# Antibody Fv design against SsrA-binding protein

Target, bacterial SsrA-binding protein: MNVYAENKKALHEFEVQETLEAGIELLGIEVKSVRSHKISLVGSYIFPRHGEVWLVGATIAPYQPNNTPKDYEQTRERKILLRKQEIQYLIGKFSTKGLTLLPLRVYNKNNRIKLLIAVARKFKKHDKRERMKERETHRTVERTLKEI

Starting Fv, numbered sequentially along each chain: VH: EVQLQQSGPELVQPGASVKISCKTSGYNFRYLVMHWVKQSHGKSLEWIGGIMVLDGEISYKQSFKDKATLTVDKSSSTAYMELNSLTSEDSAVYYCATLMYAYWGQGTLVTVSA VL: DILLTQSPAILSVSPGERVSFSCRASQSVDHVLHWFQQRINGSPRLLIEYTSKLESGIPSRFSGSGSGTDFTLTINSVESEDIADYYCQQTYSDPPTFGSGTKLEIK

Predicted structure:
Amino acid sequence: MNVYAENKKALHEFEVQETLEAGIELLGIEVKSVRSHKISLVGSYIFPRHGEVWLVGATIAPYQPNNTPKDYEQTRERKILLRKQEIQYLIGKFSTKGLTLLPLRVYNKNNRIKLLIAVARKFKKHDKRERMKERETHRTVERTLKEI
Amino acid sequence: EVQLQQSGPELVQPGASVKISCKTSGYNFRYLVMHWVKQSHGKSLEWIGGIMVLDGEISYKQSFKDKATLTVDKSSSTAYMELNSLTSEDSAVYYCATLMYAYWGQGTLVTVSA
Amino acid sequence: DILLTQSPAILSVSPGERVSFSCRASQSVDHVLHWFQQRINGSPRLLIEYTSKLESGIPSRFSGSGSGTDFTLTINSVESEDIADYYCQQTYSDPPTFGSGTKLEIK
Repeated sequence: MNVYAENKKALHEFEVQETLEAGIELLGIEVKSVRSHKISLVGSYIFPRHGEVWLVGATIAPYQPNNTPKDYEQTRERKILLRKQEIQYLIGKFSTKGLTLLPLRVYNKNNRIKLLIAVARKFKKHDKRERMKERETHRTVERTLKEI
Repeated sequence: EVQLQQSGPELVQPGASVKISCKTSGYNFRYLVMHWVKQSHGKSLEWIGGIMVLDGEISYKQSFKDKATLTVDKSSSTAYMELNSLTSEDSAVYYCATLMYAYWGQGTLVTVSA
Repeated sequence: DILLTQSPAILSVSPGERVSFSCRASQSVDHVLHWFQQRINGSPRLLIEYTSKLESGIPSRFSGSGSGTDFTLTINSVESEDIADYYCQQTYSDPPTFGSGTKLEIK
């Protein structure tokens, strides 16, 4: 199973309540970039606009910079491909106070590029401290690893 | 911080089966992709397969499709690999690894006695 | 399957010296090549992902370079704790594969 990107730090800060599997509307030149792991989910989120939902802030670097149109935007917004009922569900969740829509993973499934979307709530200060304590008690290697 | 704790060493007879566990802490197990890797004595690492915990989707290296079975138990945050019909060629250390190989278990030694 | 060939099989150097590990792929893996350290009786430890991206908590004396089929891991100034086996791995194409390994010895 080929995983092209994971939003590892998102699950450190957010409690996931549920997920949906979706497609991403990619340019032809972006497909090869994604399959070459040239995609980053750092700082990205899911945003509803005009009855659709969009992957915002994800970066897809050109596979061949010299063969890429000069007006190509690496951080362009990309439409998320879902059934209409799923789109309406996410729009409702986006409007709910305290919930955030996040991309978790981009991966290959049956030769198609898929996106795992989370409906999530930011951990409260207390919960975050308890999770940090658990990691410290499991700390194996010296604190120099700086994992977070 | 993610930690993977594997079950202890196994000494088994040829033809037997063994089931290795890999218990996860410090991360939400449901959203992991767990990989399994074989390391024979004096040899490099060989990928066996991986399982996407959320939906149970599994991928195997072709040579392990009839040897290994990957499963998960979400309630105990534990991944499993069962090896069947063991031979001396299956004697190795077996690892679980996750988060794009950033975290590894301590390894499980399987010894198939002659 | 993509074959990763590491050379030499053994590197023997003095403390403080600069050492480089070679990994060659049988076909292009773009930049999707990772480096691991494995100390005796230890688990693999991710050092560098995607050719040159230093993993959190790994000392800055480690660095990586290369692209396509030829890759290098470098330790700028070797320390005694660096005694280990070193492996490259590609995850560009399924199945993921590992190199044959290079053992680092300190004189």

All structures and binding effects here came from computational prediction, not laboratory measurement.

## Heavy-chain CDR-H1 and CDR-H2

For the first candidate, heavy-chain Y27V/L54D, the predicted binding verdict was strongly favorable, and it became the baseline. Y27 had hydrogen-bonded to the target's K8 backbone and packed on L11; valine packed on L11 and H12. Position 54 traded packing on target T19 and L116 for a salt bridge with R105. The pose shifted, and light-chain E49 and E55 both paired with target K8, so the gain may have reflected the whole rearrangement.

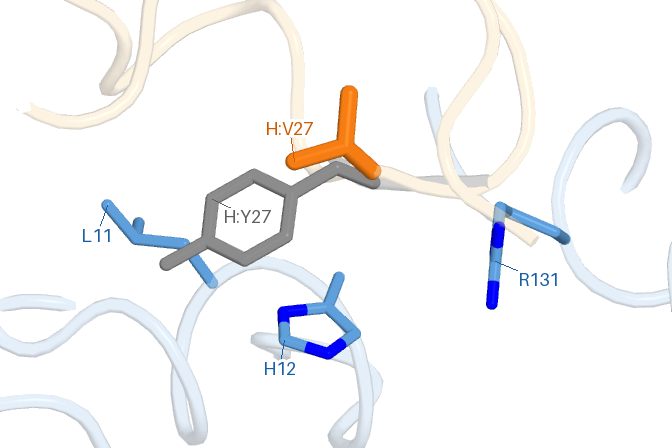
Heavy-chain Y27V near target L11 and H12, with the old binder overlaid on the new pose (old side chain gray, new orange, target blue). Throughout, dashed lines are the polar contacts of just the one model drawn; a bond that most other predictions lack is treated as absent in the text.

Swapping in heavy-chain R30Y/Y31R left a much weaker predicted binder, with no reliable pose. R30 had lacked a steady contact, whereas Y31 had packed on target V16, T19 and L104. Arginine plausibly suited that largely nonpolar patch poorly.

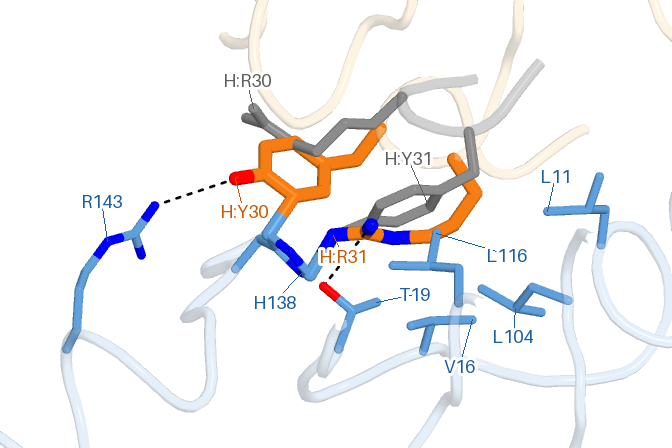
Heavy-chain R30Y/Y31R with target V16, T19, L104 and H138.

The heavy-chain M52F/S59T mutations enhanced predicted affinity and were kept. Both positions still contacted target M1, but F52 also reached V3 and R105, suggesting that a broad ring covered this surface better than methionine. Heavy-chain R30 also gained packing on target H138.

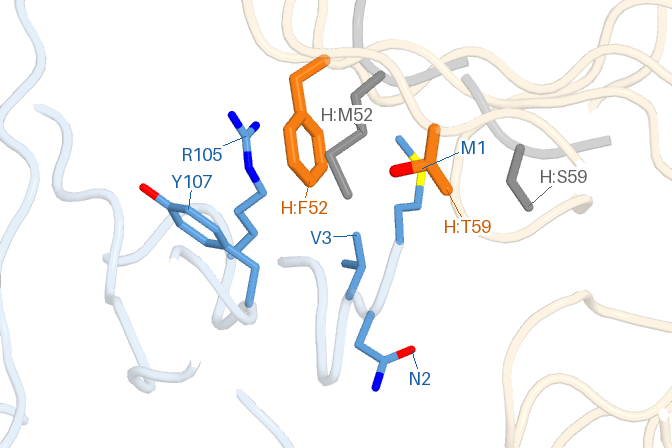
Heavy-chain M52F/S59T beside target M1, V3 and R105.

## CDR-H3 and the neighboring loops

Heavy-chain N28M/M100E, compared with the baseline, was predicted to reduce affinity. N28 had hydrogen-bonded to the target backbone at L11, F14 and V16, while methionine, lacking the amide, only packed on E15 and V16. E100 gained a backbone hydrogen bond to target E6 but brought like charges together, and light-chain E55 lost its salt bridge with target K8.

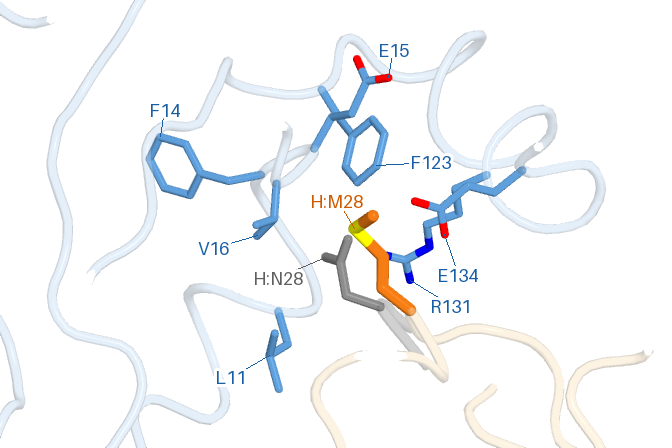
Heavy-chain N28M near target L11, F14, E15 and V16.

The computed verdict on heavy-chain R30K/M100F was strongly unfavorable. R30 had rested on target H138, and M100 on E6 and K8. No dependable pose emerged to show which mutation mattered.

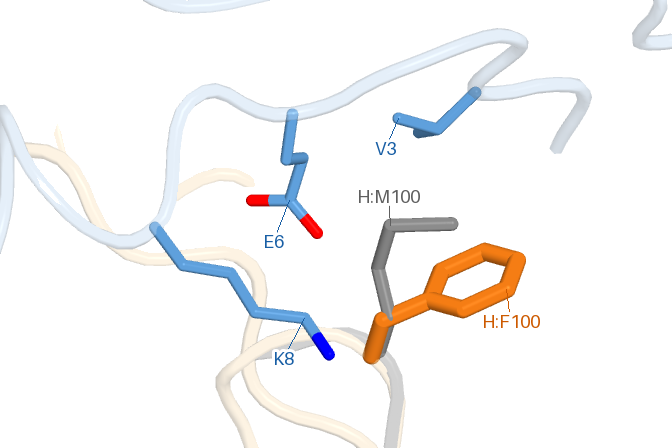
Heavy-chain M100F overlaid on the baseline pose, near target V3, E6 and K8.

Introducing heavy-chain R30T/D54W gave a far weaker predicted binder, again without a credible pose. It removed the arginine that met target H138 and the aspartate that paired with R105. Tryptophan may also have been too bulky.

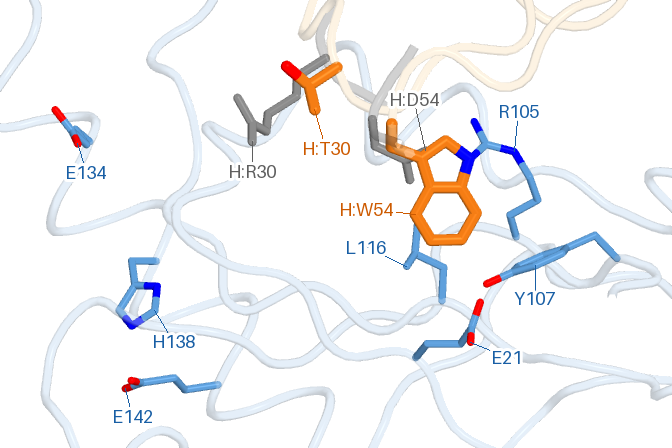
Heavy-chain R30T/D54W with target R105, Y107, L116 and H138.

The heavy-chain V27Y/R30K/F52D/M100F combination sharply reduced modelled affinity and left the pose uncertain. The original residues had packed on target L11, H138, the M1/V3/R105 patch and E6/K8, respectively. Like every candidate that replaced R30, it carried other mutations, so that arginine's role stayed unresolved.

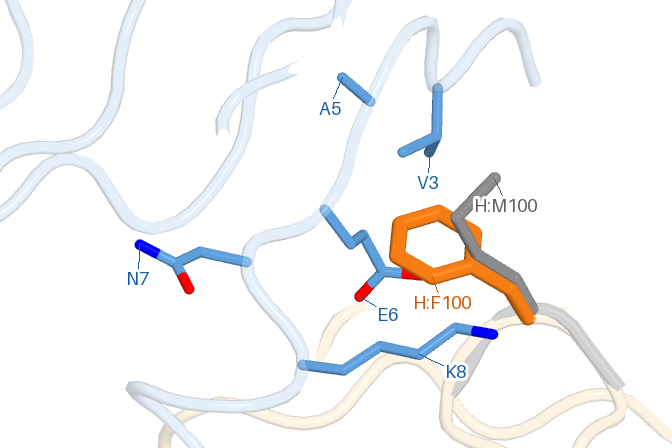
Heavy-chain M100F overlaid on the baseline pose, beside target V3, E6 and K8.

## The edges of the interface

Heavy-chain D55P with light-chain D30S was predicted to lower affinity greatly. The aspartates had formed salt bridges with target K109 and K38, respectively, and neither neutral replacement could. Proline may additionally have strained CDR-H2.

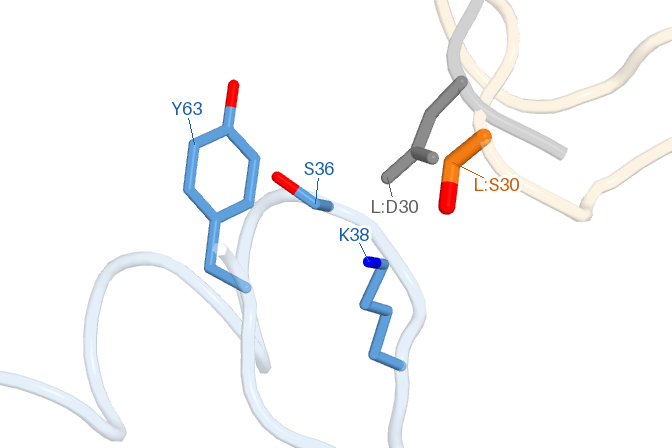
Light-chain D30S near target S36, K38 and Y63.

For heavy-chain G26Y/D54V, the predicted verdict was favorable, making it the new baseline. G26 had only grazed the target, whereas Y26 hydrogen-bonded to the L11 backbone. V54 gave up the salt bridge with target R105 and merely brushed T19, so that bridge was evidently dispensable here. In the shifted pose, heavy-chain V27 moved from target L11 to F123, and heavy-chain Y31 gained a hydrogen bond to the target's Q17 backbone.

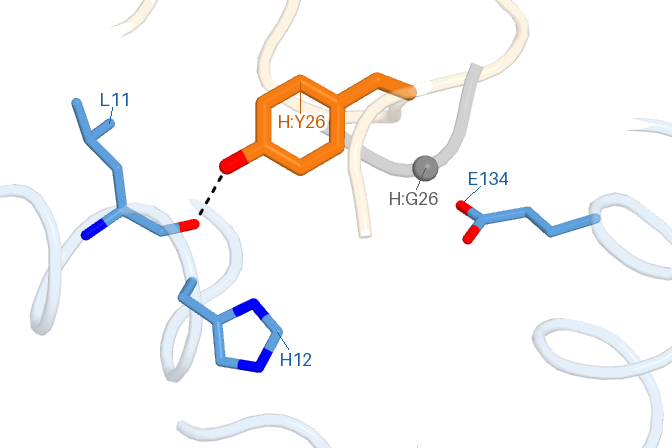
Heavy-chain G26Y near target L11 and H12, with the old binder overlaid on the new pose.

Swapping in heavy-chain N28Q and light-chain D94G left a weaker predicted binder. Glutamine kept the hydrogen bonds to the target backbone but lost packing on L11 and V16, while glycine lost both a hydrogen bond and packing at target M1. The contacts just gained by heavy-chain Y26, V27 and Y31 also vanished, suggesting that the longer amide unsettled CDR-H1.

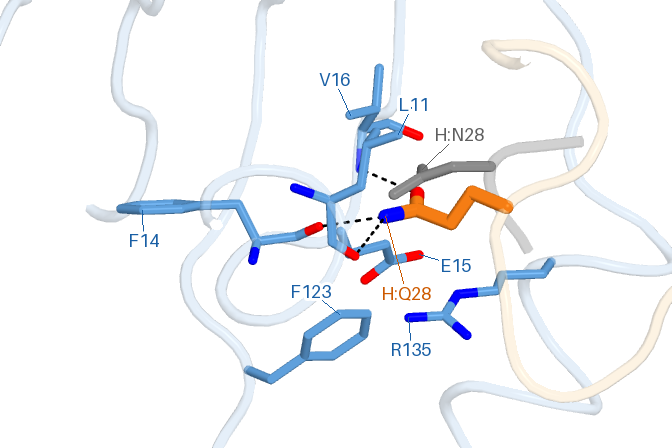
Heavy-chain N28Q beside target L11, F14 and V16.

The heavy-chain N28R/A102D mutations severely reduced predicted affinity, and no trustworthy pose remained. A102 had scarcely touched target K8. Arginine probably could not reproduce the compact fit of N28 against the target backbone, although the aspartate may have contributed.

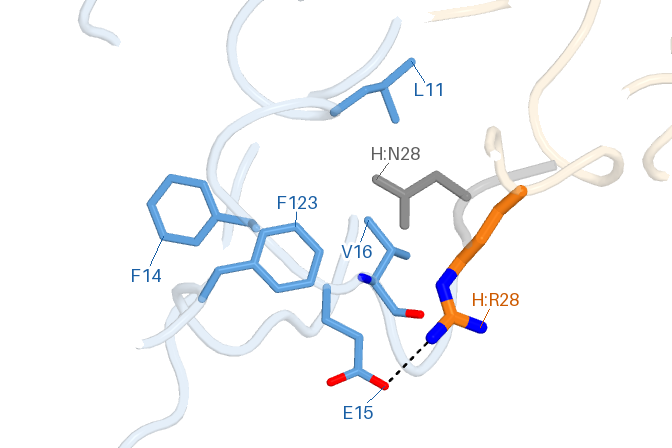
Heavy-chain N28R near target L11, F14 and V16.

Heavy-chain L32N with light-chain Y92F was expected to bind less well than the baseline. Position 32 made only glancing contact either way. F92 kept its packing on target S36 and its backbone hydrogen bond to H37, but no longer packed on H37. The pose shifted and heavy-chain V33 left target R105, so several small losses may have added up.

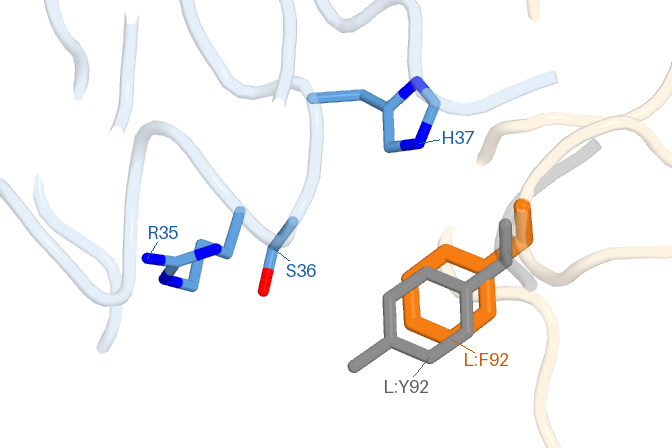
Light-chain Y92F beside target R35, S36 and H37.

## The target's N-terminus and nearby strands

The modelled verdict on heavy-chain Y31F/F52K was strongly unfavorable. F31 retained its packing but, lacking the hydroxyl, lost the hydrogen bond to the target's Q17 backbone. K52 touched target M1 and Y107 but left V3 and R105, and the pose moved. A positive charge near R105 may have been unwelcome.

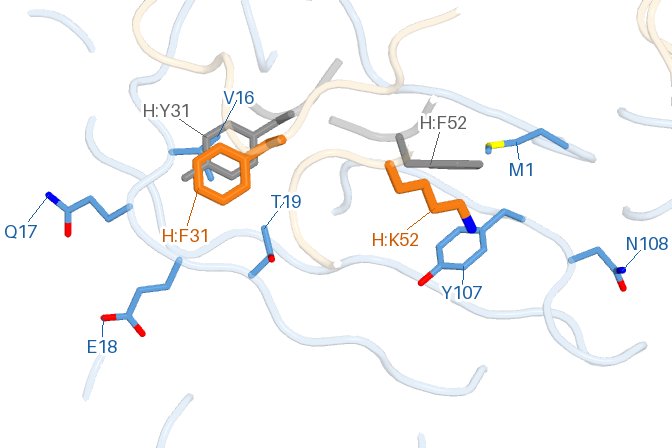
Heavy-chain Y31F/F52K with target M1, V16, Q17, T19 and Y107.

With heavy-chain F52S and light-chain Y50E, predicted binding was about equally good, and the baseline stood. Serine kept only the contact with target M1, while light-chain position 50 lost a marginal touch on target Y4. New hydrogen bonds, from heavy-chain T59 to target M1 and light-chain H31 to target H37, may have compensated for the missing ring.

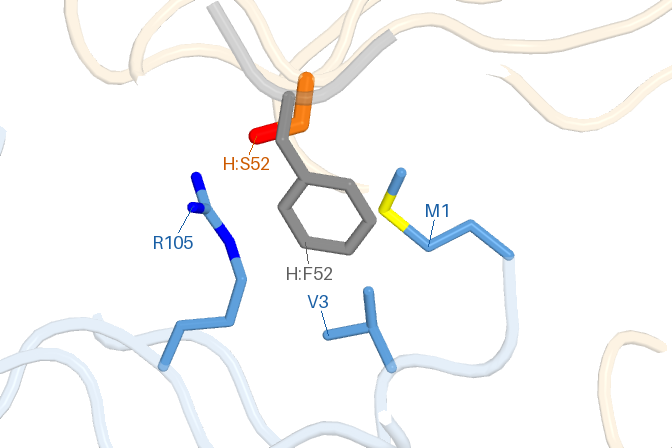
Heavy-chain F52S near target M1, V3 and R105.

The heavy-chain V53I/E57D/T59Y/M100E combination enhanced predicted affinity and became the baseline. D57 formed a salt bridge with target K109, which E57 had barely reached. Y59 kept the packing on target M1, and position 53 still had no steady contact. E100 lost its packing on target K8 and sat near the like-charged E6. The new bridge was a plausible source of the gain, though no mutation was isolated.

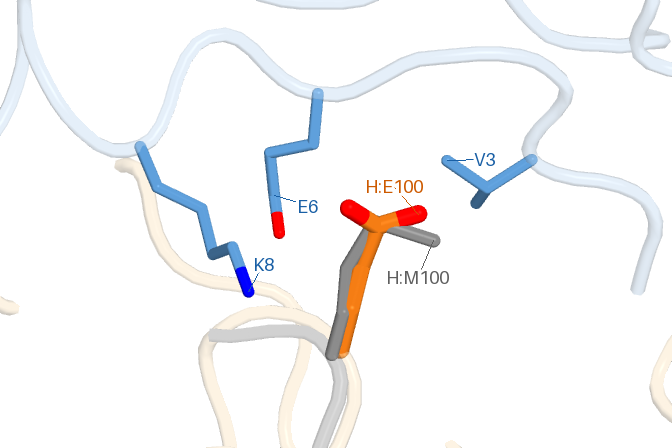
Heavy-chain M100E beside target V3, E6 and K8.

## The light-chain face

Light-chain H31F/E49Y/E55Y/D94L was predicted to reduce affinity relative to the baseline. The tyrosines erased both light-chain salt bridges with target K8, and a new one from heavy-chain E100 apparently did not make up for them. F31 lost the packing on target H37, while L94 packed on target M1 and N2 without the former hydrogen bond.

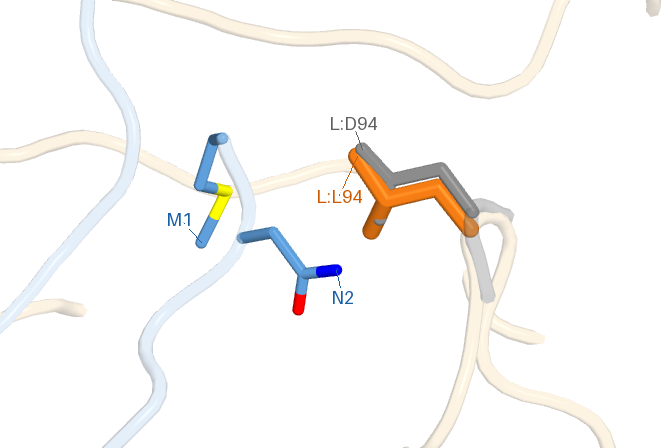
Light-chain D94L near target M1 and N2.

For heavy-chain D55A with light-chain D94F, the predicted verdict was neutral, and the mutations were not kept. Alanine removed a salt bridge with target K109 but also a like-charge approach to E21, effects that may have cancelled. F94 still packed on target M1 in a shifted pose, without the hydrogen bond.

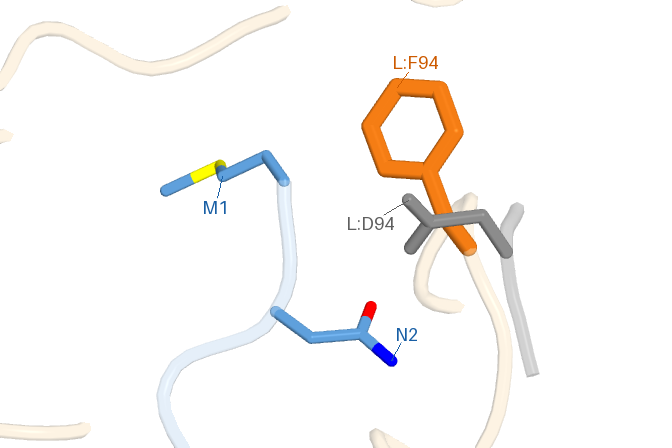
Light-chain D94F beside target M1 and N2.

## What the target favored

The best design carried heavy-chain G26Y/Y27V/M52F/V53I/L54V/E57D/S59Y/M100E and the original light chain. It had a confidently modelled interface and was predicted to bind far better than the start.

Final sequence: VH: EVQLQQSGPELVQPGASVKISCKTSYVNFRYLVMHWVKQSHGKSLEWIGGIFIVDGDIYYKQSFKDKATLTVDKSSSTAYMELNSLTSEDSAVYYCATLEYAYWGQGTLVTVSA VL: DILLTQSPAILSVSPGERVSFSCRASQSVDHVLHWFQQRINGSPRLLIEYTSKLESGIPSRFSGSGSGTDFTLTINSVESEDIADYYCQQTYSDPPTFGSGTKLEIK

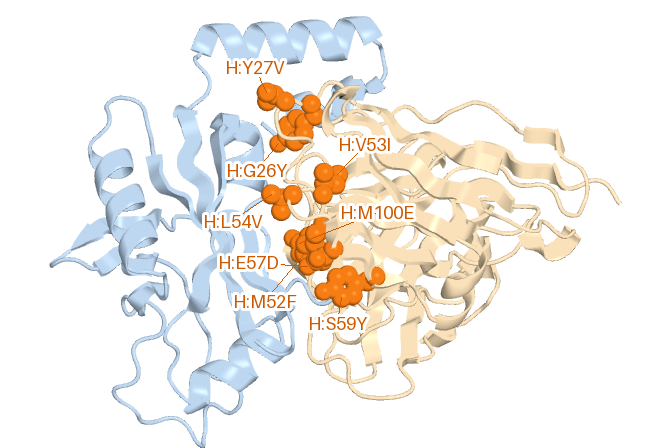
The whole final complex, with the target pale blue, the binder pale orange and changed side chains as orange spheres.

Since mutations always came in groups, the preferences at single positions were inferences. The predictions favored a CDR-H1 that hydrogen-bonded to the exposed target backbone from L11 to Q17, using heavy-chain Y26, the short amide of N28 and the hydroxyl of Y31, with V27 packing alongside. Around target M1 and V3 they favored aromatic packing from heavy-chain F52 and Y59, although serine at 52 was tolerated in one pairing.

They also favored acidic partners for the target's lysines: light-chain E49 and E55 for K8, light-chain D30 for K38, and heavy-chain D57 for K109. Light-chain H31 and Y92 covered target H37 and S36. Heavy-chain D55 and light-chain D94 could be replaced together at little predicted cost, and heavy-chain position 54 did not need a charge.

The predictions argued against replacing heavy-chain N28 or Y31, and against stripping the acids facing target K8 and K38. On the heavy chain, they also counseled caution with lysine at 52, tryptophan at 54, proline at 55, phenylalanine at 100 and any change to R30.